# Antibody edits against a bacterial antibiotic biosynthesis monooxygenase

An arginine on a target helix stands out at this site, meeting three light-chain residues of the starting antibody Fv. The target, a bacterial antibiotic biosynthesis monooxygenase, presents a charged helical surface beside a more hydrophobic stretch of loop and strand. Structures and binding changes alike reflect a prediction model's view of each variant's interface, not measurements.

Target sequence: MAFVRIGQFRALPDTTEQLRAVYEAEAIPAIRAANGNISAVLLQQHQARDTFMAITVWSTAEDAERYDRSGEAAAMVDKIRFAFAGPPSLSTYQAFGIPQQA

Starting design: VH: EVQLVQSGAEVKKPGSSVKVSCKASGGKFKYMVISWVRQAPGQGLEWMGAIAIYSGTTNYAQKFQGRVTITADESTSTAYMELSSLRSEDTAVYYCARLFIMFLVKDYWGQGTLVTVSS VL: NFMLTQPHSVSESPGKTVTISCTRSSGRIRSKSWQWYQQRPGSAPTTVIYEFYYRSSGVPDRFSGSIDSSSNSASLTISGLKTEDEADYYCQSGNSHNMYVIFGGGTKLTVL

Predicted structure:
Amino acid sequence: MAFVRIGQFRALPDTTEQLRAVYEAEAIPAIRAANGNISAVLLQQHQARDTFMAITVWSTAEDAERYDRSGEAAAMVDKIRFAFAGPPSLSTYQAFGIPQQA
Amino acid sequence: EVQLVQSGAEVKKPGSSVKVSCKASGGKFKYMVISWVRQAPGQGLEWMGAIAIYSGTTNYAQKFQGRVTITADESTSTAYMELSSLRSEDTAVYYCARLFIMFLVKDYWGQGTLVTVSS
Amino acid sequence: NFMLTQPHSVSESPGKTVTISCTRSSGRIRSKSWQWYQQRPGSAPTTVIYEFYYRSSGVPDRFSGSIDSSSNSASLTISGLKTEDEADYYCQSGNSHNMYVIFGGGTKLTVL
Repeated sequence: MAFVRIGQFRALPDTTEQLRAVYEAEAIPAIRAANGNISAVLLQQHQARDTFMAITVWSTAEDAERYDRSGEAAAMVDKIRFAFAGPPSLSTYQAFGIPQQA
Repeated sequence: EVQLVQSGAEVKKPGSSVKVSCKASGGKFKYMVISWVRQAPGQGLEWMGAIAIYSGTTNYAQKFQGRVTITADESTSTAYMELSSLRSEDTAVYYCARLFIMFLVKDYWGQGTLVTVSS
Repeated sequence: NFMLTQPHSVSESPGKTVTISCTRSSGRIRSKSWQWYQQRPGSAPTTVIYEFYYRSSGVPDRFSGSIDSSSNSASLTISGLKTEDEADYYCQSGNSHNMYVIFGGGTKLTVL
């Protein structure tokens, strides 16, 4: 059963270009290399351009738990926290309807 | 709830080594990052190093590099800190701790282990 | 490498407000993890503030934290001081997964 982590945060006004660049070049490859990762994406809200969601999808709840508790998630936060206008929030979901992948 | 229980006080001679244990319960030990922090009498907190259990990765404060070794045994849920070439200034209370990590709401500290180095 | 500098001691009367500052010597402060610890004699430290702003469970709302980016510092503020607030206070920073951590030198708070 797939497990989804959603980190939501607001970015400082002059950091959004660097944030996207760092996330694409450094964060996504590192997250995708972690055991059990299905996907990693950064969303920018269409209207409020300072509002972002970092979504990671995991093949099991245990993989997501390891990502959180082992310090892997915190290491990822370090790559982008320069952009935070305030602390991020985290929510987690059990996902239904995600296609199986080999 | 996570609990960290440390081995008892030790009296050591200069030049010897000490190995302090830290047994974890109430959580998944393999996913913990365990730090060692010491405090000499009347002094501040001093981070010595840490081990990320899942990966086995360690890092040490530069001051202790070459003298400190941090290890873990998953089968007993126990972390260890060994400090060699002891000197009188190594007299301190040694803590193991699971320090705060983003999205985990609480740090956990062992009760501390007094190591006295005297000639 | 970086250092965290805090005053050695502060004192204030019951009912008043005290602010303990902590300055990070290099690197932008808000790009790093940040906690405040309280330690009473004979006890292990306990976190009172995490990630600059958030009170740990059970910590009264008279404890608060803030950042001053222009001085690259953070502060712990205790309002409505009580004698039970008398303790040593430490700032702590480093990477967010605790594979590199520095504590400040500590500040002794005396409540007169």

Numbering is sequential along each chain. Antibody residues are marked heavy-chain or light-chain, and unmarked residues belong to the target.

## 1. Heavy-chain position 31

The edit is Y to S at position 31 in heavy-chain CDR-H1. The tyrosine lies against E65, R66 and R69, hydrogen-bonds to E62 and shares a backbone hydrogen bond with S70. Serine is predicted to weaken binding greatly. No reliable pose emerges, plausibly because serine cannot cover these long side chains as a ring does.

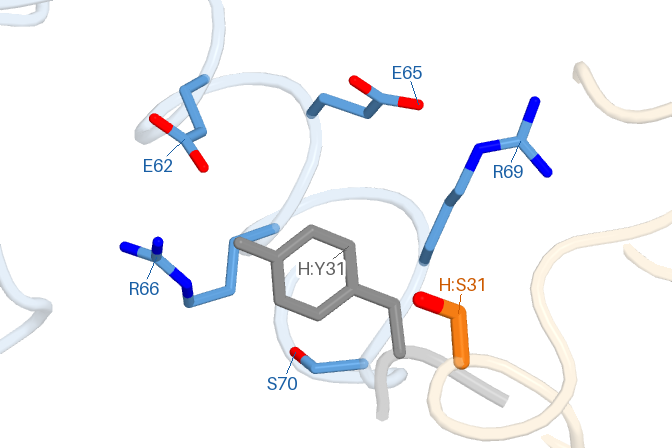
Heavy-chain Y to S at position 31 near E65, R66 and R69, with the old side chain gray, the new orange and target residues blue. These views use one predicted model apiece and draw its polar contacts as dashes; a bond that most other predictions lack is treated as absent in the text.

## 2. Light-chain position 96

In light-chain CDR-L3, S to H at position 96 replaces a residue that touches A74 and hydrogen-bonds to D78 and R81. The variant underperforms badly in silico. Its placement is uncertain, and histidine may be too bulky for this polar niche.

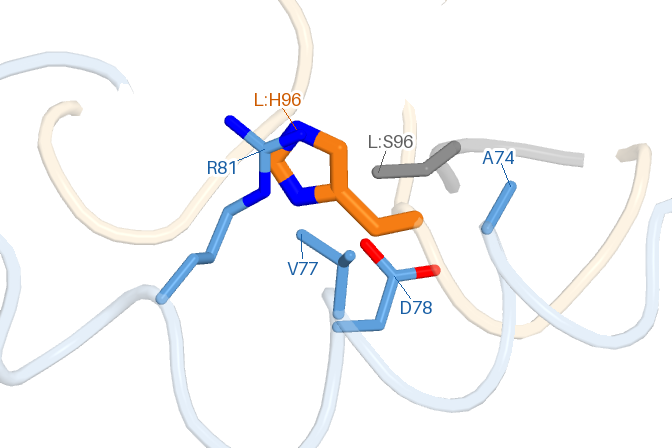
Light-chain S to H at position 96, overlaid on the earlier pose near A74, D78 and R81.

## 3. Light-chain positions 31, 51 and 96

The light-chain edits are S to E at position 31, E to W at position 51 and S to I at position 96. The old residues respectively graze D78 and R81, form a salt bridge with R81, and hydrogen-bond to both. Predicted binding weakens sharply, without a dependable pose. Removing two polar partners of R81 is a likely cause, though no edit is isolated.

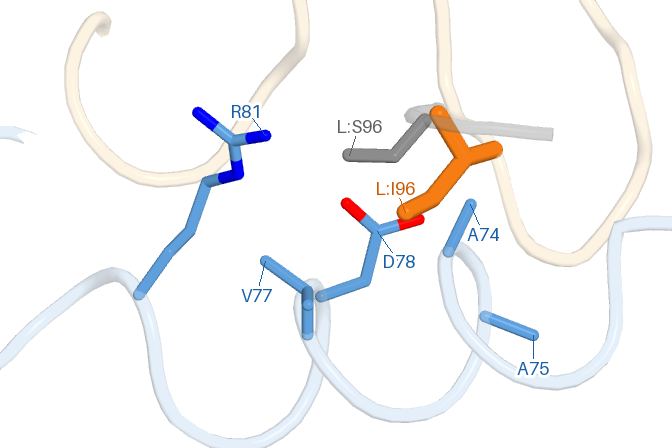
Light-chain S to I at position 96, superposed on the earlier pose beside A74, D78 and R81.

## 4. Heavy-chain positions 30, 31 and 103

This variant combines heavy-chain K to V at position 30, Y to V at position 31 and F to Y at position 103. The lysine pairs with E62, the tyrosine covers E65, R66 and R69, and the phenylalanine meets P88 and L90. The combination greatly underperforms in silico. No trustworthy pose shows which substitution matters.

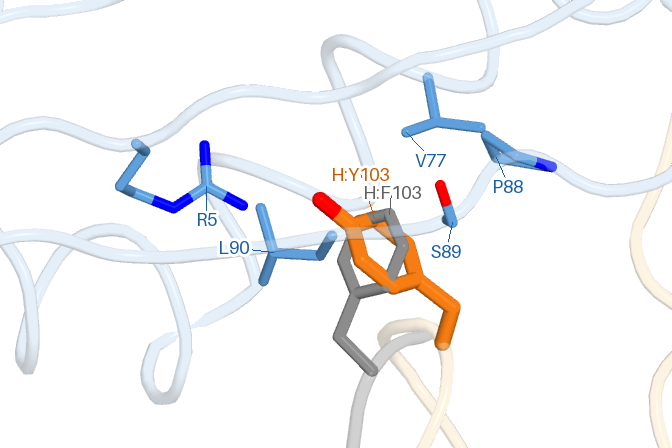
Heavy-chain F to Y at position 103, laid over the earlier pose near P88 and L90.

## 5. Heavy-chain position 31

Heavy-chain Y to V at position 31 now comes alone, removing the ring from E65, R66 and R69. It is predicted to weaken binding severely and leaves the pose unresolved. This edit could account for the preceding result, and a small hydrophobic group appears to be no substitute for tyrosine.

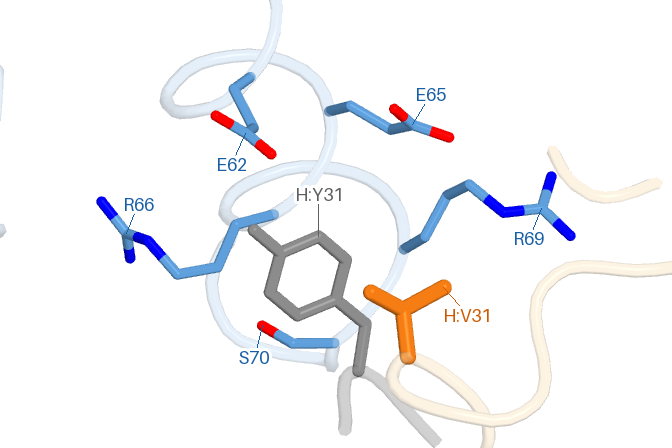
Heavy-chain Y to V at position 31 beside E65, R66 and R69.

## 6. Heavy-chain position 104

In heavy-chain CDR-H3, L to E at position 104 replaces a leucine resting against R69. The variant outperforms the starting design in silico and becomes the working design. Glutamate forms a salt bridge with R69, so matching charge is the likely benefit. Meanwhile, light-chain K32 loses its backbone hydrogen bond to R81, and light-chain H97 leaves A75.

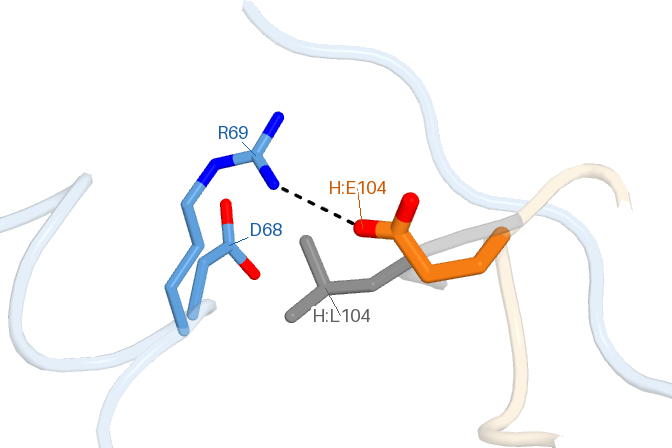
Heavy-chain L to E at position 104 with D68 and R69.

## 7. Heavy-chain positions 52, 102 and 103

The heavy-chain edits are A to S at position 52, M to L at position 102 and F to W at position 103. Alanine has no stable contact, methionine touches V77 and P88, and phenylalanine spans P88, S89 and L90. Together the edits are predicted to strengthen binding, and all are carried forward.

Serine makes no lasting contact, leucine keeps methionine's partners, and tryptophan adds V77. The larger ring may fill this hydrophobic patch better, although credit cannot be divided. The gain comes despite heavy-chain K30 and Y31 losing their bonds to E62.

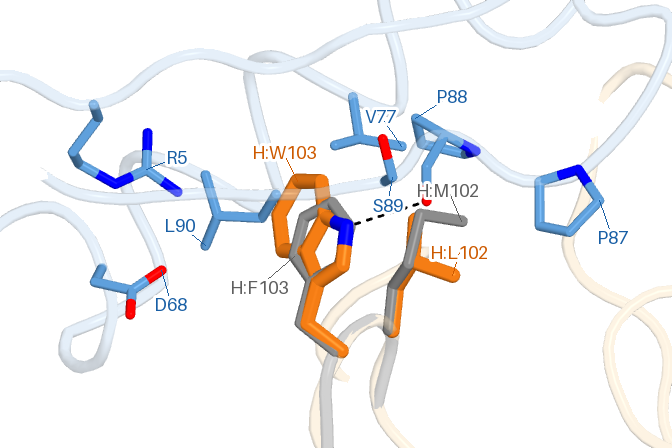
Heavy-chain M to L at position 102 and F to W at position 103, near V77, P88, S89 and L90.

## 8. Heavy-chain position 28, light-chain positions 33 and 97

Heavy-chain K to W at position 28 accompanies light-chain S to D at position 33 and H to Y at position 97. The lysine pairs with E65 near the like-charged R69, the serine grazes R81, and the histidine contacts G71 and A74. In silico, the variant substantially underperforms the working design. Its pose is unreliable, perhaps reflecting the lost salt bridge or crowding near G71.

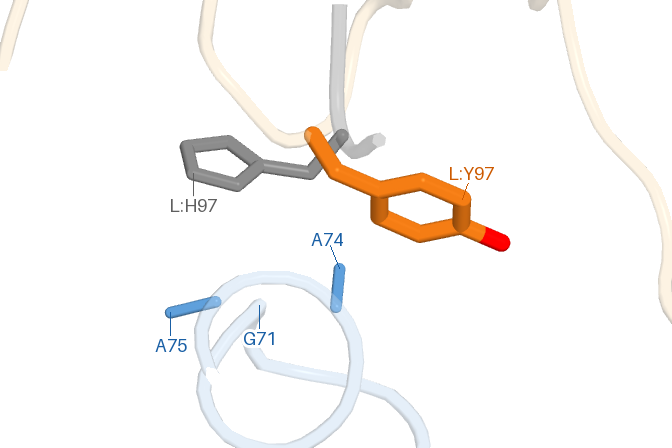
Light-chain H to Y at position 97, overlaid on the earlier pose by G71, A74 and A75.

## 9. Heavy-chain position 31

Heavy-chain Y to S at position 31 recurs in the working design, where tyrosine still covers E65, R66 and R69. Modelled binding weakens greatly. Serine retains only R69, which heavy-chain Y54 now also touches. Since the E62 hydrogen bond is already absent, lost packing is the likelier explanation.

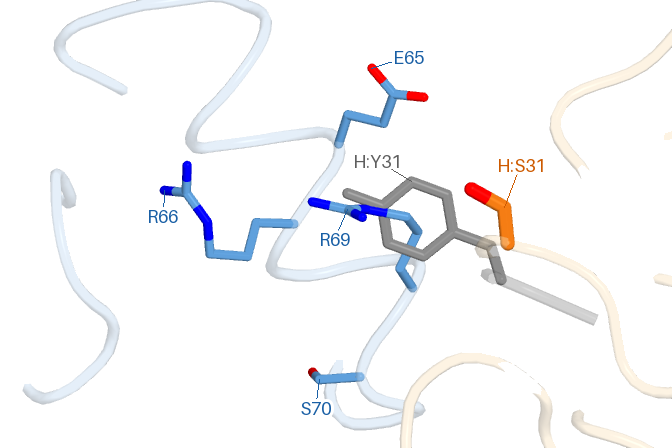
Heavy-chain Y to S at position 31 with E65, R66, R69 and S70.

## 10. Heavy-chain positions 28, 31 and 54

The heavy-chain edits are K to Y at position 28, Y to W at position 31 and Y to L at position 54. The old residues respectively pair with E65, cover E65, R66 and R69, and touch R66 and S70. This variant underperforms by a wide margin in silico.

The new tyrosine meets R69, tryptophan meets R66, R69 and S70, and leucine has no steady partner. Light-chain Y54 and S96 gain hydrogen bonds, while light-chain H97 loses its packing. Abandoning E65 may contribute, but the effects are entangled.

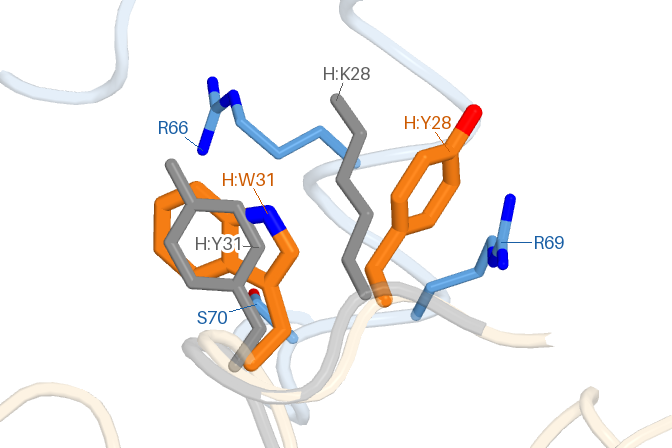
Heavy-chain K to Y at position 28 and Y to W at position 31 near R66, R69 and S70, with the old binder laid onto the new pose.

## 11. Heavy-chain position 101

In heavy-chain CDR-H3, I to V at position 101 shortens a residue with no stable target contact. The edit is predicted to strengthen binding and joins the working design. Valine also lacks a steady partner, but light-chain K32 regains its bond to R81 and light-chain Y54 reaches G86. Direct contacts do not explain the gain, which may reflect a subtle loop adjustment.

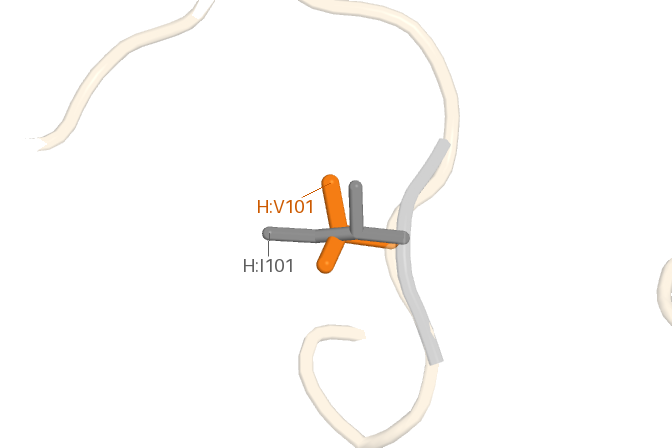
Heavy-chain I to V at position 101, with no target residue close enough to draw.

## 12. Light-chain positions 52, 54 and 97

This variant carries light-chain F to Y at position 52, Y to W at position 54 and H to K at position 97. Beforehand, phenylalanine has no steady contact, tyrosine rests on G86 and P87, and histidine meets G71 and A74. A large weakening of binding is predicted.

The new tyrosine finds no partner, tryptophan adds A85, and lysine keeps only G71. Heavy-chain Y31 loses R66, and light-chain K32 loses its R81 bond. Losses along the helices may outweigh the extra loop contact.

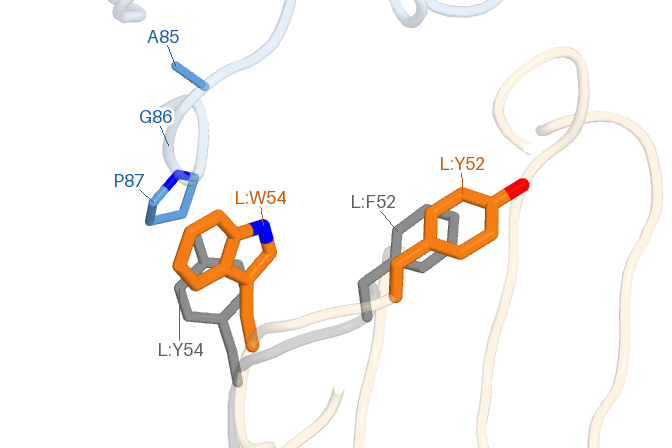
Light-chain F to Y at position 52 and Y to W at position 54, with A85, G86 and P87.

## 13. Heavy-chain positions 30 and 55, light-chain position 54

Heavy-chain K to R at position 30 and S to D at position 55 alter residues without stable contacts, while light-chain Y to W at position 54 replaces the ring on G86 and P87. The variant underperforms in silico. Neither heavy-chain replacement engages the target. Tryptophan adds P88 and light-chain H97 bonds to the S70 backbone, but light-chain K32 again loses its R81 bond, a possible cost of the larger ring.

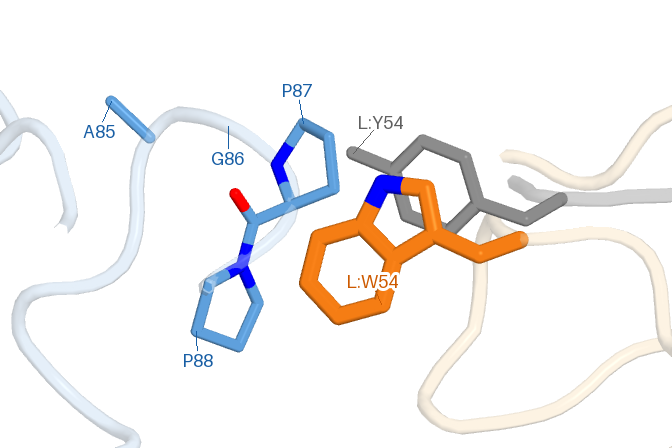
Light-chain Y to W at position 54 beside G86, P87 and P88.

## 14. Light-chain position 97

Alone, light-chain H to K at position 97 replaces the ring against G71 and A74. Computed binding weakens steeply, and no credible pose results. Histidine's compact, flat shape may suit this surface better than a flexible, charged chain. This edit could also explain much of variant 12's loss.

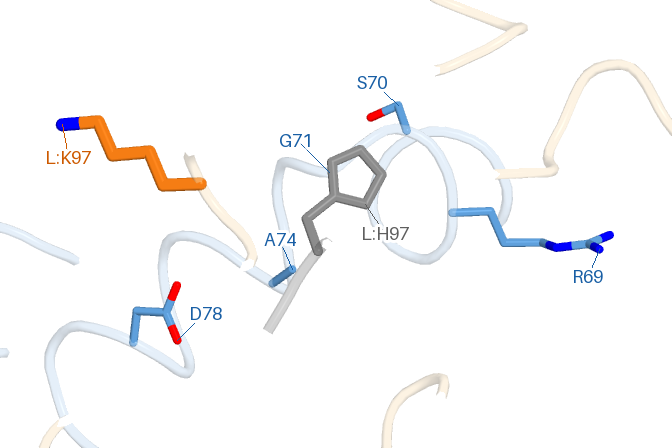
Light-chain H to K at position 97, superposed on the earlier pose near G71 and A74.

## 15. Light-chain position 30

In light-chain CDR-L1, R to G at position 30 removes a side chain that touches L12 and hydrogen-bonds to the F84 backbone. The edit is predicted to weaken binding. Glycine merely brushes R81, light-chain K32 loses its R81 bond, and light-chain Y54 leaves G86. The arginine probably steadies this edge of the interface.

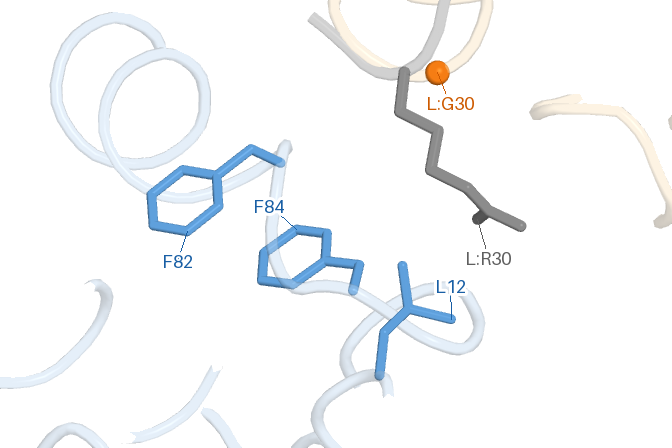
Light-chain R to G at position 30 with L12, F82 and F84.

## The resulting design

Variant 11 is the best overall, far outperforming the start in silico with a confidently modelled interface. It carries five heavy-chain edits: A to S at position 52, I to V at position 101, M to L at position 102, F to W at position 103 and L to E at position 104.

Final sequence: VH: EVQLVQSGAEVKKPGSSVKVSCKASGGKFKYMVISWVRQAPGQGLEWMGAISIYSGTTNYAQKFQGRVTITADESTSTAYMELSSLRSEDTAVYYCARLFVLWEVKDYWGQGTLVTVSS VL: NFMLTQPHSVSESPGKTVTISCTRSSGRIRSKSWQWYQQRPGSAPTTVIYEFYYRSSGVPDRFSGSIDSSSNSASLTISGLKTEDEADYYCQSGNSHNMYVIFGGGTKLTVL

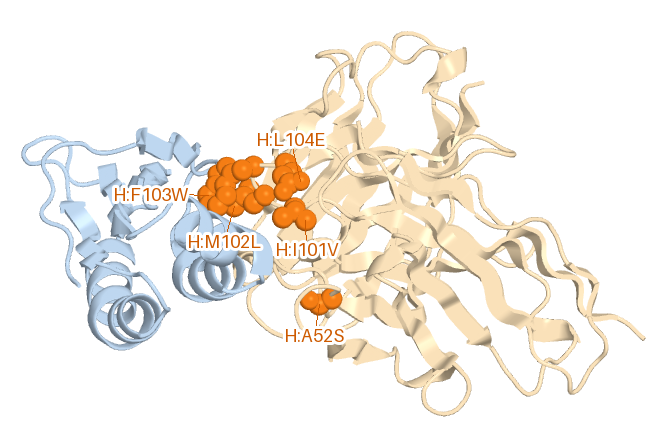
The final complex, with the target pale blue, the binder pale orange and side chains differing from the start as orange spheres.

## What the predictions favor

On the helices, the predictions favor heavy-chain Y31 across E65, R66 and R69, small, polar light-chain S96 at D78 and R81, and compact light-chain H97 on G71 and A74. Light-chain R30 supplies a long hydrogen-bond donor for the F84 backbone. Salt bridges from heavy-chain K28 to E65 and light-chain E51 to R81 persist, though neither is tested alone.

In heavy-chain CDR-H3, valine is preferred to isoleucine at position 101 and glutamate to leucine at 104, although the R69 salt bridge is not among the final contacts. Hydrophobic heavy-chain L102 and W103, supported only as part of a combination, cover V77 and P88 through L90.

The predictions argue against shrinking heavy-chain Y31, enlarging light-chain S96, replacing light-chain H97 with lysine or stripping away light-chain R30. Extra aromatic bulk also warrants caution, since both variants with light-chain W54 gain a loop contact yet underperform in silico.